The target is an acylphosphatase from Percomorphaceae.

Target sequence: MKSFFMIQKRPRCGQLLSSGPHRMSDSDSAGRKLLSVDFEIFGHVQGVCFRMYTESEGLRRGLVGWVKNTCSGTVVGQVQGPAEKVEDMKVWLSKEGSPSSRITRASFTNQRNIDKLELSGFKTRF

Starting antibody Fv, with each chain numbered sequentially: VH: QVQLTESGPGLVAPSQSLSITCTVSGFSLTYYHVHWVRQPPGKGLEWLVVILGGGLAFYNSALKSRLSISKDNSKSQVFLKMNSLQTDDTAMYYCARLGSLAYWGQGTTLTVSS VL: DIELTQSPATLSVTPGDSVSLSCRASQSVDENLHWYQQKSHESPRLLIKYASELTSGIPSRFSGSGSGTDFTLSINSVETEDFGMYFCQQHSGATLTFGGGTKLEIK

Backbone model:
């Protein structure tokens, strides 16, 4: 028996991503504080399933966003959602990451209030 | 300082269920992953499961049907349950925070015996 | 699933000897392989991370090398405190795997 779902041609992080439920309308909660923030994570963060765990953590915390590897060996992306959850996610991105990752620095930019979510789901980009 | 401590029943009869608790201090379960790893007497380490800061879990595929993990962030506790115990589930059970640094509990012994 | 095979199972040496422990992965894990030491009645202790990076506080007589599928832990001039079990561990996929271990014992 191999990895937990075993159908892939490559020995990568398994297909973990499922469609997280996403509420259809944010306007029902007028006045709820939402944030958007961009991130770049430095260290040993590629080849350690960082993107898969970032998707899973984002979805589990009720956030939307995207994540990708860069040619420079970093991981970049964007997170949006309730301010409290975005702040929790920033701590996770800075301090923990995937179990095998080593984070040496995290940079957060373009943090801004938003009236509604600008993204759907939490997705890996290439 | 970072500390993890396991507590469990010690002795359990075959076919019953294991419940063990990992109590952590020095870090928040809201952000950090916690793993469970077991070691049968005189044998190697076997990874069981991880629970993420957000609460999602990933299981050893060979044991997945018998394992479940949960946590209470406010009590700093992680709970492991294993059903349908057999004698070869006898082992030392560790909880651990694994990453760029590794922190292990002292372990708790489970004996599955009639 | 990625299997890790450690060899030899047991290595008997005299203090002062230099030794190498082998870990072979069933498929490439790149550099995502780590080494633990476990002394009798103790929890595992991380020695080497990412194949070759020495963990803070670990003596420089320990070193690691390799990538892909073949990895080596080397101990230059074994000391009496080094006897115990050594495990390799990978986390390049969604799950963790440990090798079966190598016992380093006094001859």
């Amino acid at each position: 028996m191999k990895s937990f779902f075993m159908i892939q041609k490559r020995p990568r992080c398994g297909q973990l991503l499922s469609s997280g439920p996403h509420r259809m309308s944010d306007s029902d909660s007028a006045g709820r504080k939402l944030l958007s923030v961009d991130f770049e994570i430095f260290g040993h963060v590629q080849g350690v399933c960082f993107r898969m765990y970032t998707e899973s953590e984002g979805l589990r915390r009720g956030l939307v966003g995207w994540v990708k590897n860069t040619c420079s060996g970093t991981v970049v992306g964007q997170v949006q959602g309730p301010a409290e959850k975005v702040e929790d996610m920033k701590v996770w991105l800075s301090k923990e990451g995937s179990p095998s990752s080593r984070i040496t620095r995290a940079s957060f930019t373009n943090q801004r209030n938003i009236d509604k979510l600008e993204l759907s789901g939490f997705k890996t980009r290439f | 300082q970072v500390q993890l401590t396991e507590s469990g029943p010690g002795l359990v009869a075959p076919s019953q269920s294991l419940s063990i608790t990992c109590t952590v201090s020095g870090f928040s379960l809201t952000y950090y992953h916690v793993h469970w790893v077991r070691q049968p007497p005189g044998k190697g380490l076997e990874w069981l499961v991880v629970i993420l800061g957000g609460g999602l879990a990933f299981y050893n595929s060979a044991l997945k049907s018998r394992l479940s993990i949960s946590k209470d962030n406010s009590k700093s506790q992680v709970f492991l349950k294993m059903n349908s115990l057999q004698t070869d589930d006898t082992a030392m059970y560790y909880c651990a925070r694994l990453g760029s640094l590794a922190y292990w509990g002292q372990g708790t012994t489970l004996t599955v015996s009639s | 699933d990625i299997e890790l095979t450690q060899s030899p199972a047991t290595l008997s040496v005299t203090p002062g000897d230099s030794v190498s422990l082998s870990c072979r992965a069933s498929q490439s894990v790149d550099e995502n392989l780590h080494w633990y030491q476990q002394k009798s009645h103790e929890s595992p202790r991380l020695l080497i991370k990412y194949a070759s990076e020495l963990t803070s506080g670990i003596p420089s007589r320990f070193s690691g090398s390799g990538s892909g599928t073949d990895f080596t832990l080397s101990i230059n001039s074994v000391e009496t405190e080094d006897f115990g079990m050594y495990f390799c561990q990978q986390h390049s996929g969604a799950t963790l795997t440990f090798g079966g271990g190598t016992k380093l014992e006094i001859k």

The structures and binding outcomes described here came from prediction rather than measurement.

With the starting design as the template, the first mutant changed heavy-chain Phe58 to Ile, light-chain Tyr50 to Phe and light-chain Ala94 to Thr. Predicted affinity increased greatly, and this became the template. Ile58, in CDR-H2, still lay against target Leu16 but left Tyr53. Phe50, in CDR-L2, kept its packing on target Ser100 and Arg102, giving up His44 and the tyrosine's hydrogen bonds. Thr94, in CDR-L3, added target Leu16 to its Met52 contact, while light-chain Gly93 took over the backbone bond to target Tyr53. Better nonpolar cover around Leu16 may have outweighed the lost hydrogen bonds, though no edit could be credited alone.

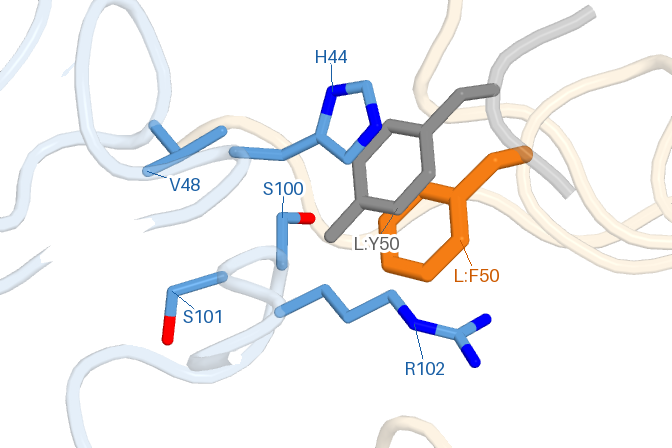
Light-chain Tyr50 to Phe, with the old side chain in gray, the new in orange, and target residues including His44, Ser100 and Arg102 in blue. Each close-up shows one of several predicted models, with close polar atoms joined by dashes; the discussion ignores those that don't recur across predictions.

The next mutant combined heavy-chain Gly99 to Tyr, light-chain Ser28 to Gly and light-chain Ser92 to Pro. It ranked far lower, and no reliable pose emerged. Gly99 and Ser92 had only grazed the target, and Ser28 had no consistent contact, so lost contacts explained little. A bulky ring in CDR-H3 or a proline in CDR-L3 may have reshaped those loops.

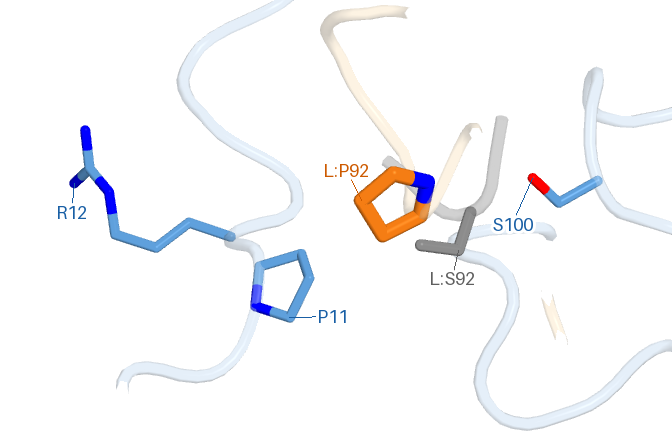
Light-chain Ser92 to Pro, with target Pro11, Arg12 and Ser100.

Heavy-chain Thr30 to Trp, light-chain Asp30 to Leu and light-chain Glu53 to His were tried together. The combination was computed to be highly unfavorable, and the binder could not be placed with confidence. Thr30 had rested against target Asp88 with its backbone bonded to Arg61, while Asp30 had merely brushed Gly47. Glu53 had formed a salt bridge with target Arg102, so removing its negative charge was one plausible cost.

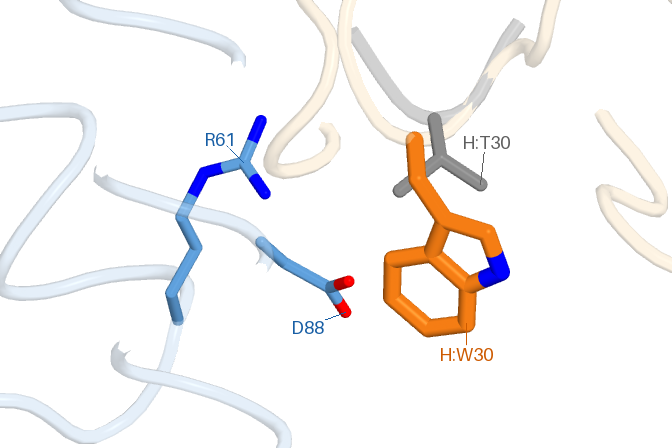
Heavy-chain Thr30 to Trp, beside target Arg61 and Asp88.

Another mutant carried heavy-chain Ile58 to Asn, light-chain His91 to Phe and light-chain Ser92 to Ala. It underperformed badly in silico, with an uncertain pose. Polar Asn would be a poor substitute for Ile against target Leu16. His91 had packed against target Pro99 and bonded through its backbone to Ser100, an arrangement the larger Phe might have disturbed.

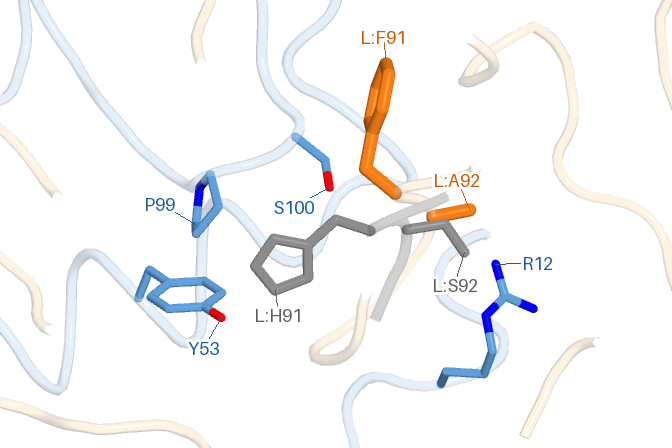
Light-chain His91 to Phe and Ser92 to Ala, with target Tyr53, Pro99 and Ser100.

Heavy-chain Leu56 to Tyr was paired with light-chain Phe50 to Leu. The modelled interface deteriorated sharply. Tyr56 kept target Leu16 and Arg60 and added Ser18, while Leu50 retained target Arg102 but exchanged Ser100 for His44. In CDR-L3, Gly93 lost its bond to target Tyr53 and Thr94 left Met52. A flat ring may have suited the Ser100 and Arg102 surface better than a branched chain did.

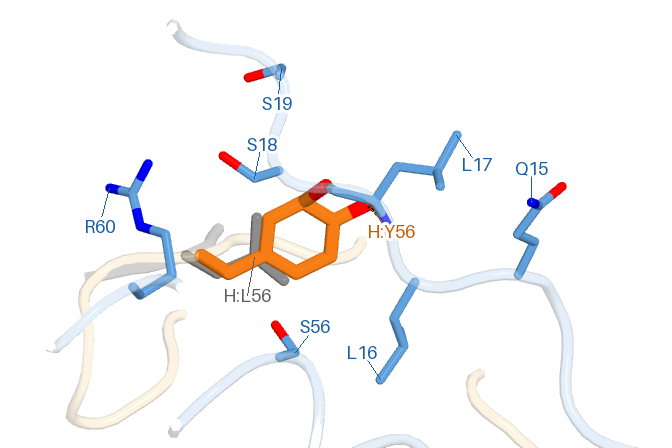
Heavy-chain Leu56 to Tyr, near target Leu16, Ser18 and Arg60.

Heavy-chain Gly54 to Val came next, with light-chain Asp30 to Glu and light-chain Phe50 to Tyr. Predicted affinity decreased steeply, and the pose was unresolved. Tyr50 had been compatible with a defined pose in the starting design, and Asp30 was peripheral, so suspicion fell on Val54. Gly54 had bonded through its backbone to target Glu57, a close approach that a branched side chain could obstruct.

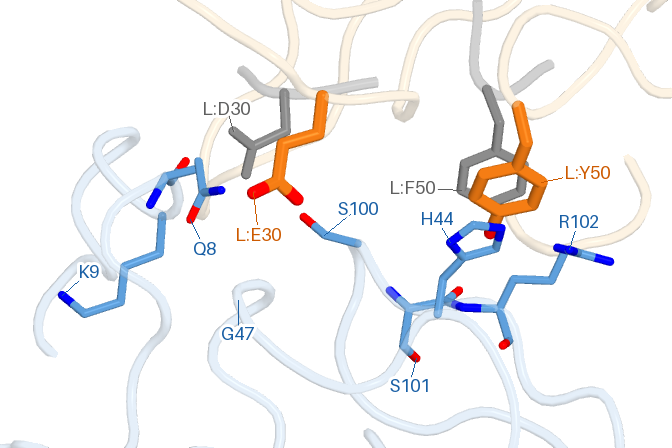
Light-chain Phe50 to Tyr and Asp30 to Glu, with target His44, Gly47, Ser100 and Arg102.

A further mutant changed heavy-chain His33 to Tyr and heavy-chain Ser100 to Lys. It outperformed the template in silico and replaced it. In CDR-H1, Tyr33 kept the histidine's packing and backbone bond to target Glu96. It also hydrogen-bonded to target Trp92 and the Gly97 backbone and lay against Pro99, recovering contacts that His33 had made in the starting design. In CDR-H3, where serine had only skimmed target Arg102, Lys100 bonded to the backbone of target Glu96, Ser98 and Ser101. A lysine's flexible, charged tip is well suited to exposed carbonyl oxygens, although either edit could have supplied the gain.

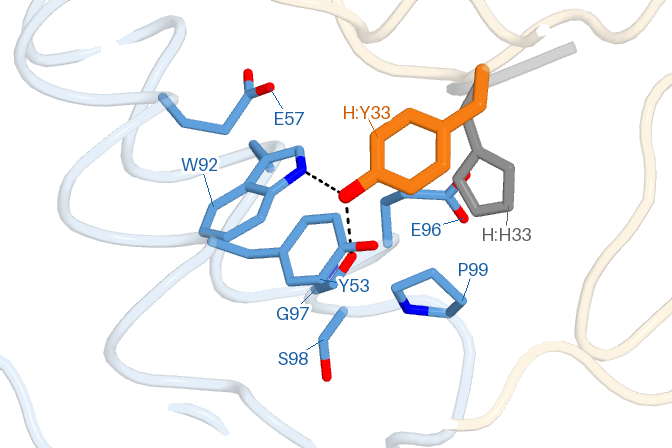
Heavy-chain His33 to Tyr, with target Trp92, Glu96, Gly97 and Pro99.

In the heavy chain, Gly54 to Thr was then combined with Gly55 to Gln. This mutant ranked far below the template and yielded no trustworthy pose. The glycines had offered their backbones to target Glu57 and Arg60, respectively. Glycine permits tight turns and close approaches, so even polar side chains may have distorted this CDR-H2 turn or held it off the target helix.

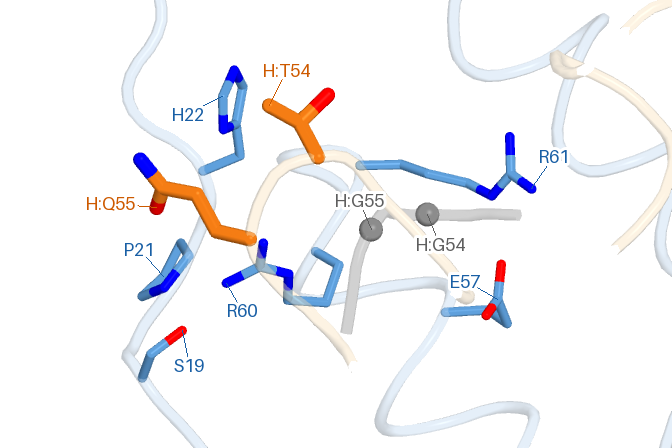
Heavy-chain Gly54 to Thr and Gly55 to Gln, overlaid on the template's pose near target Glu57, Arg60 and Arg61.

Light-chain Ser92 to Val was joined by light-chain Thr94 to Asp. Predicted affinity was essentially unchanged, and the template was kept. Val92 remained marginal, like the serine. Asp94 left target Met52, kept Leu16, packed against Cys13 and bonded to the backbone of Arg12, Gly14 and Gln15. The heavy chain gained contacts with target Gln15 and Tyr53 but lost others with Lys95 and Leu17. The new bonds to the target loop apparently only offset what was surrendered.

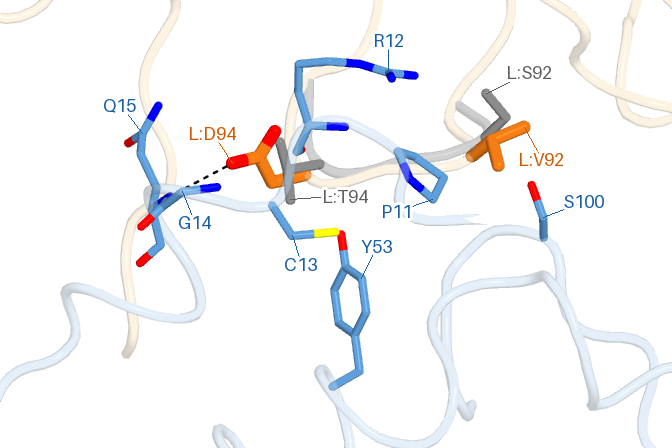
Light-chain Thr94 to Asp and Ser92 to Val, with target Arg12, Cys13, Gly14 and Gln15.

Heavy-chain Thr30 to Asp, light-chain Asp30 to Pro and light-chain Ser92 to Gly made up the next mutant. The modelled interface deteriorated greatly. The new heavy-chain Asp kept the backbone bond to target Arg61 but put a negative charge beside Asp88, a likely source of repulsion. Both edited light-chain positions stayed at the fringe. Heavy-chain Tyr33 also lost its backbone bond to target Glu96, and light-chain Phe50 slipped off target Ser100.

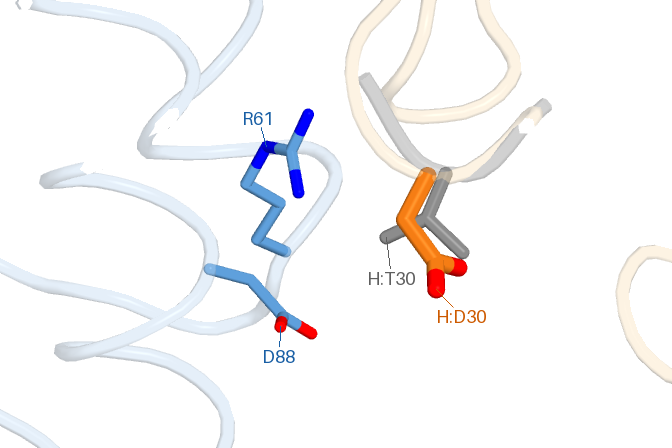
Heavy-chain Thr30 to Asp, beside target Arg61 and Asp88.

Heavy-chain Tyr33 to Phe accompanied heavy-chain Gly55 to Phe. The pair was computed to be strongly unfavorable, leaving the pose in doubt. Phe33 lacked the hydroxyl that presumably bonded to target Trp92 and Gly97, while Phe55 put a large ring where glycine had approached target Arg60. Either could have been responsible.

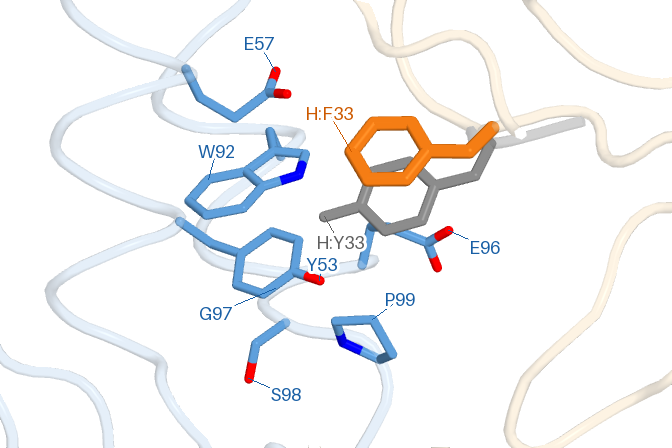
Heavy-chain Tyr33 to Phe, overlaid on the template's pose with target Trp92, Glu96, Gly97 and Pro99.

Heavy-chain Tyr31 to Ser was tested with heavy-chain Leu56 to Tyr. Predicted affinity decreased. Ser31 still touched target Val91 but no longer covered Asp88, whereas Tyr56 met the same target residues as leucine had: Leu16, Leu17 and Arg60. Light-chain Asn32 and Ser92 gained hydrogen bonds to target Ser100, evidently without compensating. The smaller side chain at 31 was a plausible cause, though Tyr56 had now appeared in both this and an earlier lower-ranking mutant.

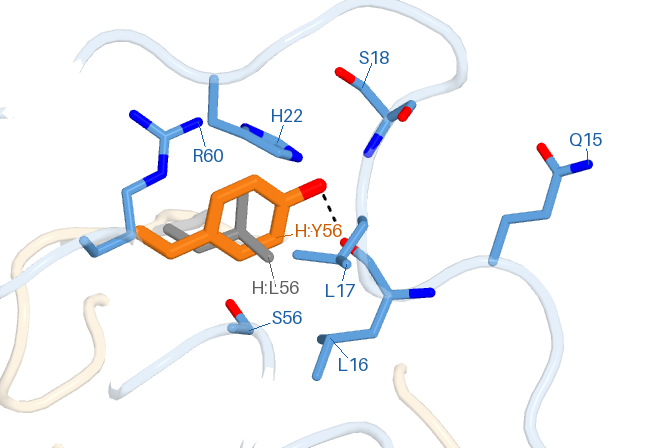
Heavy-chain Leu56 to Tyr, with target Leu16, Leu17 and Arg60.

Heavy-chain Tyr33 to Phe returned alongside heavy-chain Leu52 to Phe and light-chain Asn32 to His. The mutant ranked much lower, with no dependable placement on the target. Leu52 had sat against target Tyr53 and Asn32 against target Ser100, so rings may have crowded both spots. The recurrence of Phe33 was consistent with a need for hydrogen bonding there, without establishing it.

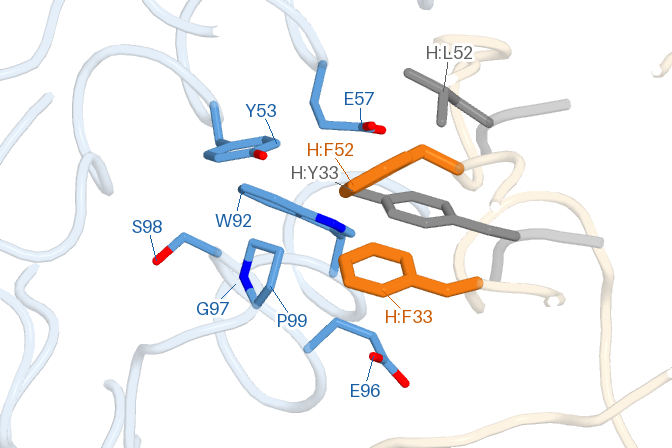
Heavy-chain Tyr33 to Phe and Leu52 to Phe, with target Tyr53, Glu57, Trp92 and Glu96.

Another combination was heavy-chain Gly55 to Tyr, light-chain Phe50 to Asp and light-chain Gly93 to Tyr. In silico it underperformed by a wide margin, and its pose was unreliable. Both glycines had made backbone bonds, Gly55 to target Arg60 and Gly93 to target Tyr53, perhaps leaving little room for rings. Asp50 offered a charge complementary to target Arg102 but removed the aromatic face that had covered it.

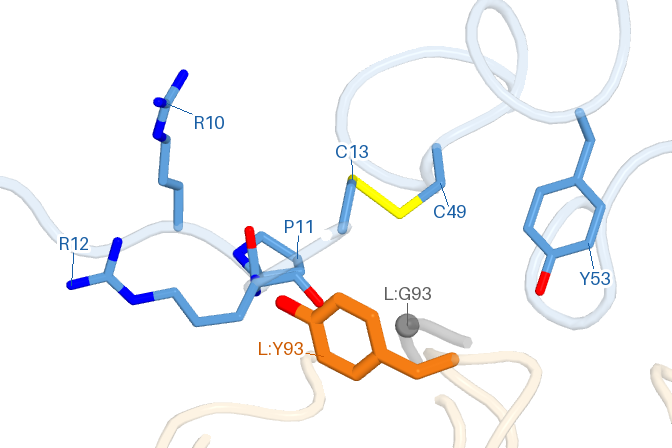
Light-chain Gly93 to Tyr, overlaid on the template's pose near target Arg12, Cys49 and Tyr53.

Heavy-chain Lys100 to Arg was combined with light-chain Phe50 to Asp and light-chain Glu53 to Asp. Predicted affinity decreased drastically, and no clear pose was found. Arg100 preserved the charge, but its broad tip may have fitted poorly against the backbone of target Glu96, Ser98 and Ser101. The shorter Asp53 may have fallen short of target Arg102, and Asp50 again sacrificed the ring.

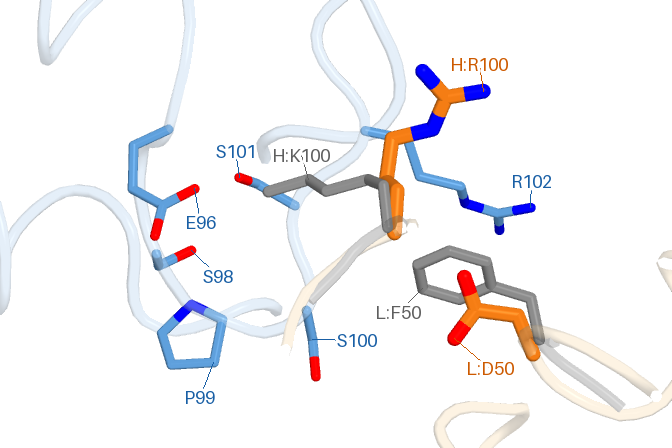
Heavy-chain Lys100 to Arg and light-chain Phe50 to Asp, overlaid on the template's pose with target Glu96, Ser98, Ser101 and Arg102.

Heavy-chain Tyr33 to Asn was paired with light-chain Thr94 to Ser. The modelled interface deteriorated markedly. Asn33 hydrogen-bonded to target Trp92 and Glu96 but lost Pro99 and Gly97, while Ser94 traded packing on target Leu16 and Met52 for a bond to the Cys13 backbone. Heavy-chain Lys100 also lost its bonds to target Glu96 and Ser98. New packing from CDR-H2 on target Tyr53 and Glu57 did not compensate, suggesting that the smaller polar residues filled the interface less well.

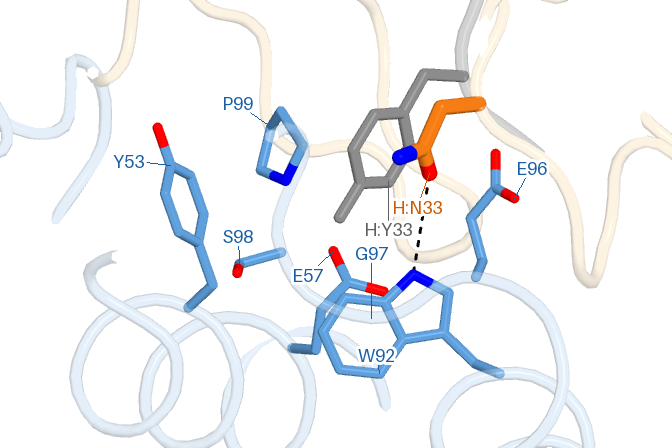
Heavy-chain Tyr33 to Asn, with target Trp92, Glu96, Gly97 and Pro99.

The best design overall carried heavy-chain Tyr33, Ile58 and Lys100 with light-chain Phe50 and Thr94. It ranked far higher than the starting design and had a confidently predicted interface.

Final sequence: VH: QVQLTESGPGLVAPSQSLSITCTVSGFSLTYYYVHWVRQPPGKGLEWLVVILGGGLAIYNSALKSRLSISKDNSKSQVFLKMNSLQTDDTAMYYCARLGKLAYWGQGTTLTVSS VL: DIELTQSPATLSVTPGDSVSLSCRASQSVDENLHWYQQKSHESPRLLIKFASELTSGIPSRFSGSGSGTDFTLSINSVETEDFGMYFCQQHSGTTLTFGGGTKLEIK

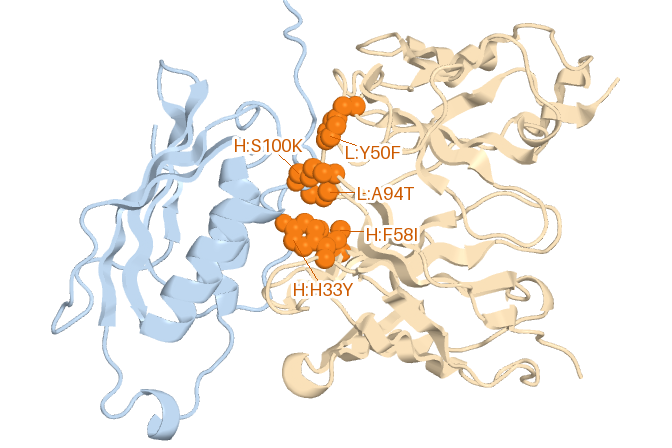
The whole final complex, with the target in pale blue, the binder in pale orange and the side chains that differ from the start as orange spheres.

Because edits always came in groups, preferences at single positions remained inferences. Around target Trp92 and the stretch from Glu96 to Arg102, the predictions favored a ring able to hydrogen-bond at heavy-chain 33 and a lysine at heavy-chain 100 to meet the target backbone. They also favored an aromatic face at light-chain 50 and Glu at light-chain 53 for target Arg102, with light-chain His91 against target Pro99.

Around target Leu16, Met52 and Tyr53, they favored aliphatic packing from heavy-chain Leu52, Leu56 and Ile58 and light-chain Thr94, although a mutant with Asp94 did about as well. Near target Asp88 and Val91, they favored keeping heavy-chain Thr30 and Tyr31. The changes to avoid, by these predictions, were side chains in place of heavy-chain Gly54 and Gly55 or light-chain Gly93, a negative charge beside target Asp88, and the loss of the aromatic rings at heavy-chain 33 and light-chain 50.